Q: What are the two sequences?

A: The target is a C2H2-type domain-containing protein from Actinoplanes, possibly just one domain of it: MREAVVPYDCADCGHDATAAFGELLLHGRLHWSLSHACAAGPIEACGRDESPTGLRQALLDQCGTYHLRLLSGDHVRVMKVLRDRGTSLRDIPAAVAALRDPGLPGTEAELRLLATHLAAIGATVRLERPG

The starting binder is an antibody Fv: VH: QVQLLESGGKLVKPGGSLRLSCAASGFTISDYRMIWIRQAPGKGLEWISYIKANNDNAIYADSLMGRFTISRDNAKNSLYLQMNSLRTEDTAVYYCARAETELINPLSYEVYIDHWGQGTLVTVSS VL: DIVMTQSPLSLPVTPGEPASISCRSSQSLLSKTGNNYLEWYLQKPGQSPQLLIYLASNRFSGVPDRFSGSGSGTDFTLKISRVEAEDAGVYYCMQNHKTPYTFGGGTKVEIK

Folding the sequences together gives this model.
């Protein structure tokens, strides 16, 4: 699991502390975790699907932006996958275009989930590492 | 009903020792950060110490280092302040307080005092 | 230690009039996560202190909306839009940004 280091306000360690934030794919769902190593014992939080505001950007900034490329696949089926994951009808043409070239940007876990859904409809994809 | 009742304040000679007690009711003391705060006569409030929830790690004001010890007895649901080497400037009303924790977002939480005892007077005089 | 300076030291107020109390800290109370760790307390005559405001501007449960807190960094203000007799007492700001936690010297509000 790739992790970003983010600021954390700890009443014991001080408001200059840090926490580790990460995303992972479990049982077909996106999970996130946050942990702060404190002398008084670890403080942890986690959740599913939607990461807390701003924390996904920390993963992109520190761990790099991945890109998912669509190599082949039925256009209508791809559009349905994007719609089913929450892309508005207005934005679908741009999202499909980005998926083909230069690749849809995102975190590793987020894009692996999308890749799973695209593979299920018979599409061929490539997950491209940063840099 | 949350209640905090301090006791043990009395007249003590300089150099003496004294233990203050705070009986808690309406909540389990080990679930909360607990705090001692004092107020010298005619003066403002001064934070002394806190003891963390779920463990007994404690933090003290620098000026009191080595003379005062905060502790609690979970079986008696009570907080204590052991005061040694007392000085005339330690004369004050001593308050027991409970801190509550409020999650702001996953990266931060606030700790604020939601209940105070009524205080116990310690007088250090020859 | 963070020094907290309050003004005025004494504030006589006619009932129904507004009151404003200033608190300045020697260091910023604004954390990297964007929180201002500043609280306001009221100690009424003969009583223990009670919390009014936390995080500079959040009213504690049960505190009337005539109380409001504002400010950021090193400068903070408590306002009472329309002072009532029960508001008499000593008001303290407190920082809980960095140990040791410290209080201001207090502002005595007297109702005339």
């Amino acid at each position: 699991m790739r992790e970003a280091v983010v600021p954390y306000d700890c009443a014991d360690c001080g408001h200059d502390a840090t926490a580790a934030f990460g995303e992972l794919l479990l049982h077909g769902r996106l999970h996130w975790s946050l942990s702060h190593a404190c002398a008084a014992g670890p403080i942890e939080a986690c959740g599913r699907d939607e990461s807390p505001t701003g924390l996904r950007q920390a993963l992109l900034d520190q761990c790099g932006t991945y890109h998912l490329r669509l190599l082949s696949g039925d256009h209508v089926r791809v559009m349905k996958v994007l719609r089913d994951r929450g892309t508005s009808l207005r934005d679908i043409p741009a999202a499909v275009a980005a998926l083909r070239d230069p690749g849809l940007p995102g975190t590793e876990a987020e894009l692996r989930l999308l890749a799973t859904h695209l593979a299920a409809i018979g599409a061929t994809v490539r997950l491209e590492r940063p840099g | 009903q949350v209640q905090l009742l301090e006791s043990g304040g009395k007249l003590v000679k300089p150099g003496g020792s004294l233990r203050l007690s705070c009986a808690a009711s309406g909540f389990t003391i080990s679930d909360y950060r607990m705090i001692w705060i004092r107020q010298a006569p005619g003066k403002g409030l001064e934070w002394i110490s806190y003891i963390k929830a779920n463990n007994d790690n404690a933090i003290y004001a620098d000026s009191l280092m080595g003379r005062f010890t905060i502790s609690r007895d979970n079986a008696k649901n009570s907080l204590y302040l052991q005061m040694n080497s007392l000085r005339t400037e330690d004369t004050a009303v001593y308050y027991c307080a409970r801190a509550e924790t409020e999650l702001i977002n996953p990266l931060s939480y606030e700790v604020y005092i939601d209940h105070w005892g009524q205080g116990t007077l310690v007088t250090v005089s020859s | 230690d963070i020094v907290m300076t309050q003004s005025p030291l004494s504030l006589p107020v006619t009932p129904g009039e507004p009151a404003s109390i200033s608190c300045r800290s020697s260091q910023s109370l604004l954390s990297k996560t964007g929180n201002n760790y500043l609280e306001w307390y009221l100690q009424k005559p003969g009583q223990s202190p009670q919390l009014l405001i936390y995080l500079a501007s959040n009213r504690f449960s049960g505190v009337p909306d005539r109380f409001s807190g504002s400010g950021s960094g090193t400068d903070f203000t408590l306002k009472i839009s329309r002072v009532e007799a029960e508001d008499a007492g000593v008001y303290y700001c407190m920082q809980n940004h960095k140990t040791p936690y410290t209080f201001g010297g207090g502002t005595k509000v007297e109702i005339k």

Q: Where does it sit?

A: It lies along the target strand containing P7, Y8 and D9 and the following loop, with A11, D12 and H15. Its heavy chain (HC) also reaches target L34, P52 and L55, while its light chain (LC) gathers around target D9 and H15. Numbering is sequential along each chain. All structures and outcomes here are computed, not measured, with each substitution's effect inferred from how a model rates the interface.

Q: What does HC R33H + L107V + V111F do?

A: It scores far below the starting design, which remains the running best. HC R33 originally forms a salt bridge with target D12, HC L107 nestles against target Y8, L34 and L55, and HC V111 grazes target A11. The variant cannot be placed reliably, so its contacts are unknown. A mostly neutral histidine may lose the salt bridge, valine may fall short of the hydrophobic patch, and phenylalanine may crowd its neighbors.

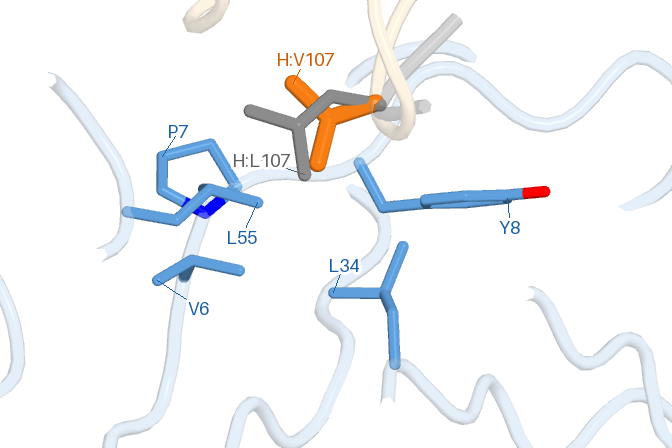
HC L107V near target Y8, L34 and L55, with the old side chain gray, the new one orange and target residues blue. The close-ups each come from a single predicted structure, whose polar contacts are dashed; only those that persist from model to model count as bonds in the text.

Q: What about LC S31L + N35L?

A: The pair is predicted to be highly deleterious and is dropped. Both original CDR-L1 residues hydrogen-bond to target D9. The variant's position is uncertain, but leucine side chains cannot donate hydrogen bonds, so they would plausibly leave that carboxylate short of partners.

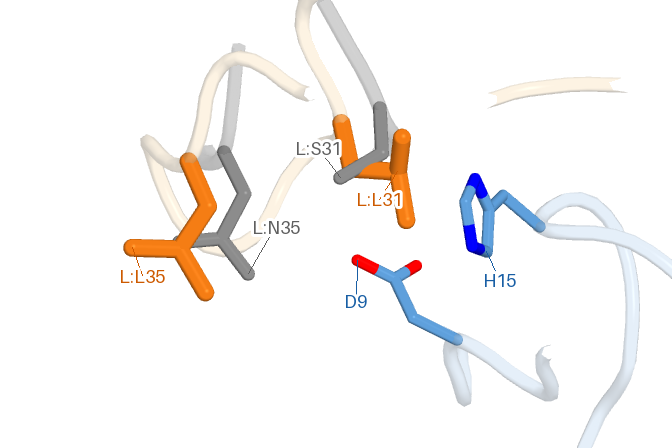
LC S31L + N35L, laid onto the earlier design's pose, beside target D9 and H15.

Q: And HC Y109H with LC N35H + Y37I?

A: This is expected to be a much weaker binder, so the start stands. HC Y109 lies against target Y8, C10 and A11, hydrogen-bonding to the last one's backbone. LC N35 and Y37 both hydrogen-bond to target D9. No dependable arrangement emerges afterward. Isoleucine lacks tyrosine's hydroxyl, and the histidines may not reproduce the original geometry.

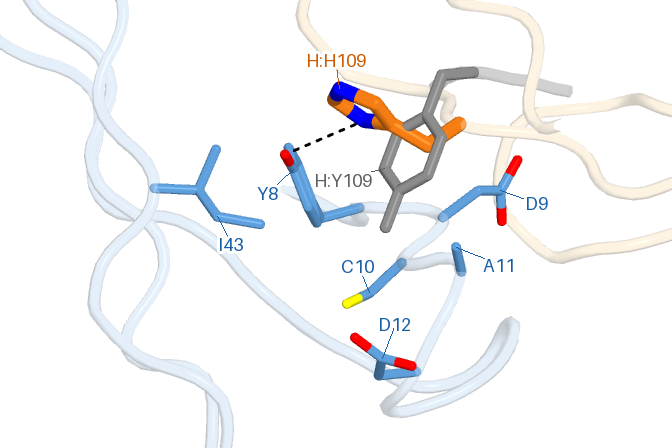
HC Y109H with target Y8, D9, C10 and A11.

Q: How does HC L107K with LC K32S fare?

A: It is computed to be very unfavorable and is set aside. The variant has no trustworthy placement. Lysine would bring a charge to the patch of target Y8, L34 and L55, where burial is probably costly, while serine may be too short to rest against target P7 as LC K32 does.

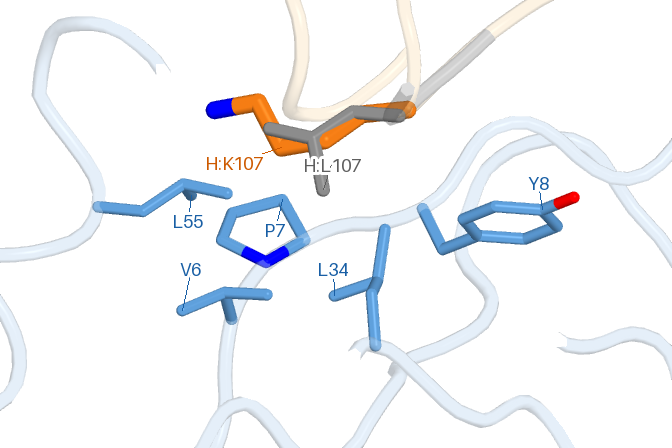
HC L107K with target Y8, L34 and L55.

Q: What happens with HC P106E + Y109L and LC H97L?

A: The design scores far below the start and is discarded. Originally HC P106 touches target P52, HC Y109 covers target Y8 through A11, and LC H97 hydrogen-bonds to target H15 through both backbone and side chain. The new contacts are unresolved. Glutamate may suit a nonpolar neighbor poorly, and both leucines give up a hydrogen-bonding ring.

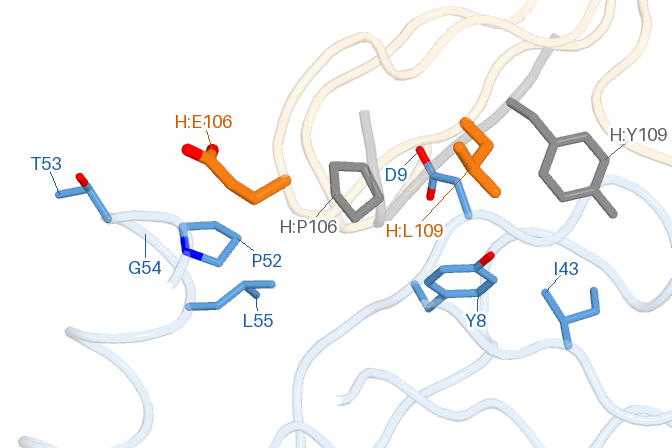
HC Y109L and P106E with target Y8, D9 and P52.

Q: And HC S108D + Y109R with LC H97Y?

A: These are predicted to be very harmful, leaving the start in place. HC S108 rests against target D9, so aspartate there could repel it. Arginine replaces the ring beside target Y8, and tyrosine may be too long for histidine's place at target H15. With no reliable structure for the variant, these remain guesses.

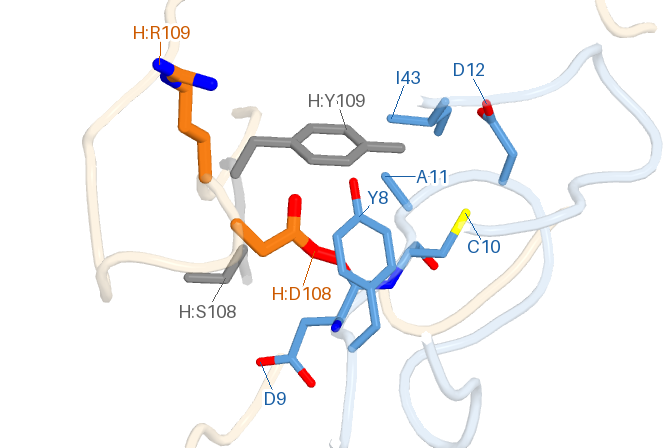
HC Y109R and S108D with target Y8, D9 and A11.

Q: What does HC R33K + P106L do?

A: The pair is predicted to be beneficial and becomes the running best. HC K33 keeps the salt bridge to target D12 and adds contact with target A11. In CDR-H3, HC L106 still meets target P52 but also reaches target W32, plausibly burying more nonpolar surface. Nearby, HC K52 trades its salt bridge with target D12 for a hydrogen bond to that residue's backbone, and HC Y109 gains a backbone hydrogen bond with target D9. Neither substitution can be credited alone.

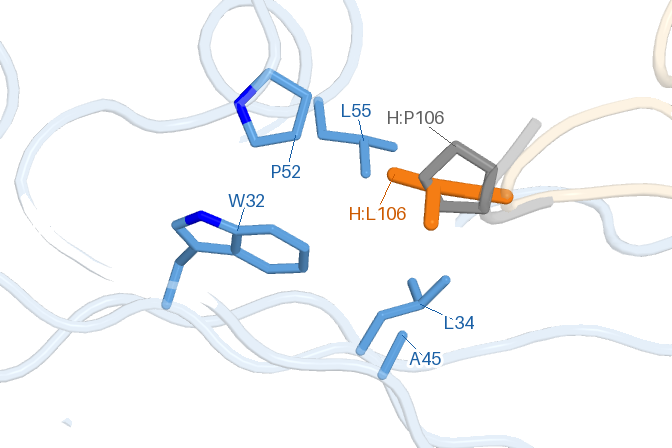
HC P106L with target W32, L34 and P52.

Q: What about HC S108A with LC K32R?

A: This is predicted to be neutral, and the running best is unchanged. Alanine sits against target D9 as serine does, suggesting the hydroxyl is dispensable. Arginine keeps the contact with target P7 and extends to hydrogen-bond with the backbone of target D16 and A17, yet these additions bring no net gain.

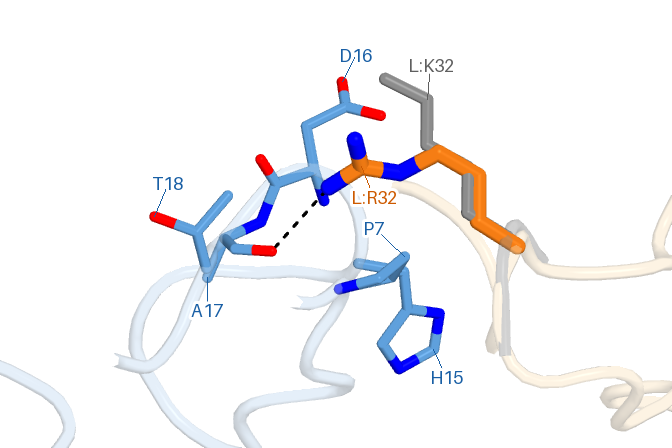
LC K32R with target P7, D16 and A17.

Q: And HC L103Q + S108A with LC K32R?

A: This design scores above the running best and replaces it, carrying all three substitutions forward. HC A108 and LC R32 make the same contacts as in the previous design, while HC K52 loses its hydrogen bond to target D12. The comparison points to HC L103Q, at least in this combination. Neither leucine nor glutamine there touches the target consistently, so the contacts do not explain the gain.

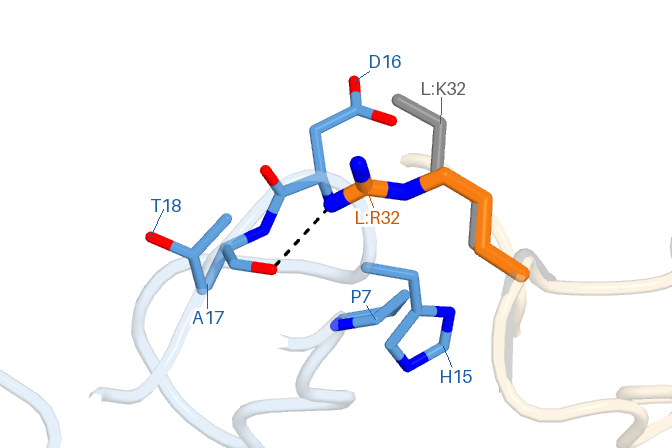
LC K32R with target P7, H15, D16 and A17.

Q: How does HC L106H with LC N96K fare?

A: It is expected to be a weaker binder than the running best and is not kept. Histidine still touches target W32 and P52, and LC position 96 only brushes target H15 either way. HC Y109 gains contact with target I43, while HC K33 loses target A11. The more polar histidine may suit its nonpolar neighbors less than leucine, though the added lysine could also matter.

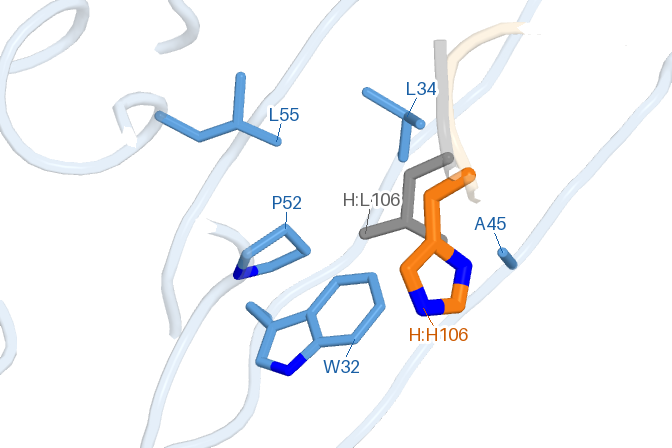
HC L106H with target W32, L34 and P52.

Q: What follows from HC K52N + A108R with LC Y37R?

A: The combination is computed to be strongly unfavorable and is dropped. Beforehand, HC K52 touches target D12, HC A108 touches target D9, and LC Y37 hydrogen-bonds to target D9 while leaning on target H15. The variant's placement is unreliable. Arginines might seem natural partners for aspartate, but they may be too long for this crowded spot.

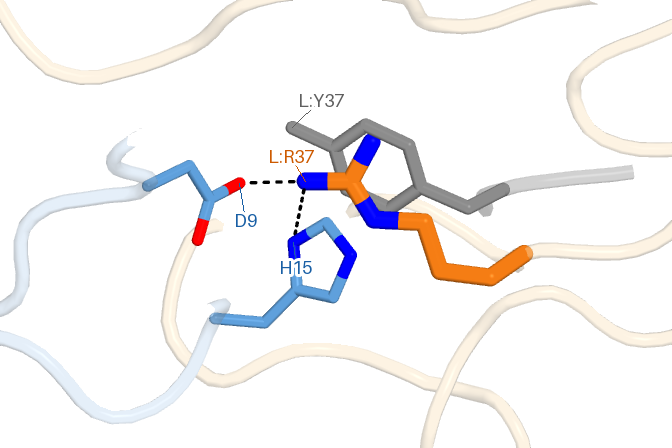
LC Y37R with target D9 and H15.

Q: What about HC K52L + Y109W with LC R32K?

A: It is expected to be a stronger binder and takes over as the running best. Like the tyrosine, HC W109 lies against target Y8 and keeps the backbone hydrogen bond with target D9. It adds a hydrogen bond to target Y8 and contact with target A11, so the larger ring may fill this surface better. HC L52 only grazes target D12, and the restored LC K32 keeps target P7 while giving up target D16 and A17. Tryptophan is a plausible contributor, but its effect is not isolated.

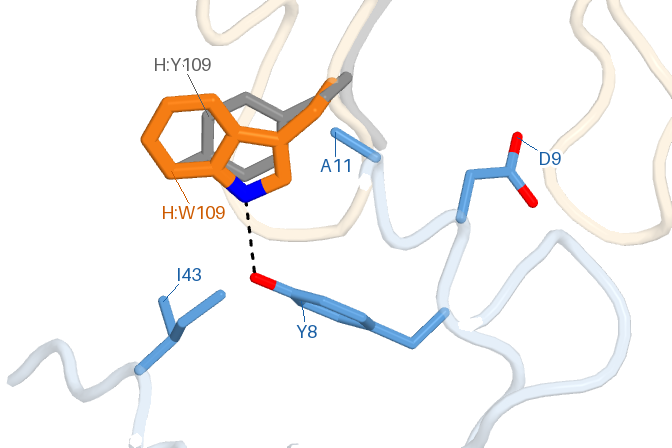
HC Y109W with target Y8, D9 and A11.

Q: And HC Y50F + A108G with LC S31M?

A: This scores far below the running best, which stays. HC Y50 has no persistent target contact by this stage, whereas HC A108 touches target D9 and LC S31 hydrogen-bonds to it. The new interface cannot be modelled with confidence. Methionine sacrifices the hydroxyl, and glycine may loosen CDR-H3.

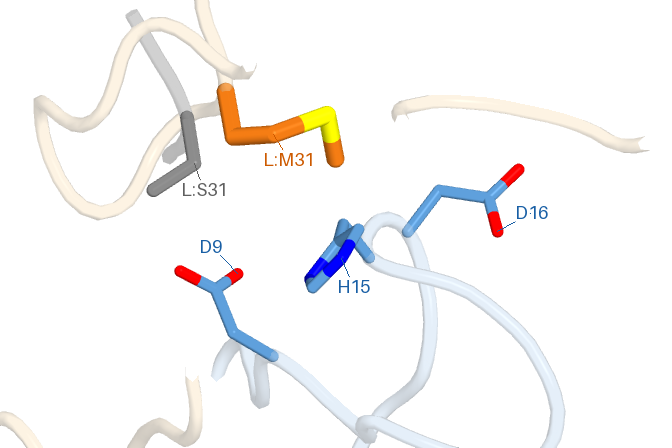
LC S31M with target D9, H15 and D16.

Q: What does HC V111P with LC S31R + T33F do?

A: It is predicted to be severely deleterious and is not carried forward. HC V111 now contacts target A11, LC S31 and T33 hydrogen-bond to target D9, and LC T33 also fits against target P7 and Y8. The variant finds no convincing position. Bulky replacements for these small hydroxyl-bearing residues may obstruct the strand, and proline could distort CDR-H3.

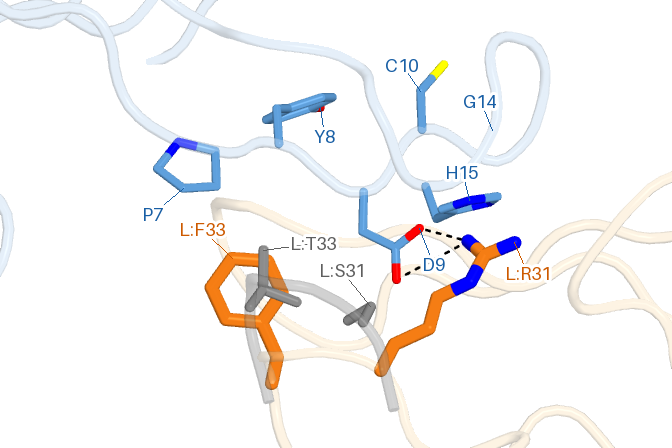
LC T33F and S31R with target P7, Y8, D9 and H15.

Q: Which design is best overall?

A: The one with HC R33K + K52L + L103Q + P106L + S108A + Y109W and the original LC. It scores far above the start, with a confidently predicted interface: VH: QVQLLESGGKLVKPGGSLRLSCAASGFTISDYKMIWIRQAPGKGLEWISYILANNDNAIYADSLMGRFTISRDNAKNSLYLQMNSLRTEDTAVYYCARAETEQINLLAWEVYIDHWGQGTLVTVSS VL: DIVMTQSPLSLPVTPGEPASISCRSSQSLLSKTGNNYLEWYLQKPGQSPQLLIYLASNRFSGVPDRFSGSGSGTDFTLKISRVEAEDAGVYYCMQNHKTPYTFGGGTKVEIK

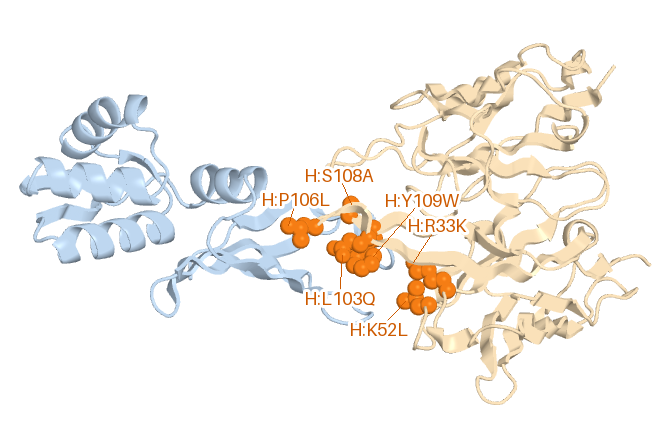
The whole final complex, with the target pale blue, the binder pale orange and side chains that differ from the start as orange spheres.

Q: What does this target want from a binder?

A: The predictions favor surrounding target D9 with neutral hydrogen-bond donors, LC S31, T33, N35 and Y37, with LC H97 holding target H15. On CDR-H3 they favor leucines at HC 106 and 107 against target W32, P52, Y8, L34 and L55, a small residue at HC 108, and a large aromatic at HC 109 beside target Y8 and A11. The backbones of HC 107 and 109 pair with target D9, and a positive residue at HC 33 meets target D12.

They disfavor designs that strip donors from target D9, crowd it with long side chains, or put polar or charged groups against the hydrophobic patch. Because those substitutions come in combinations, the pattern is firmer than the verdict on any single residue.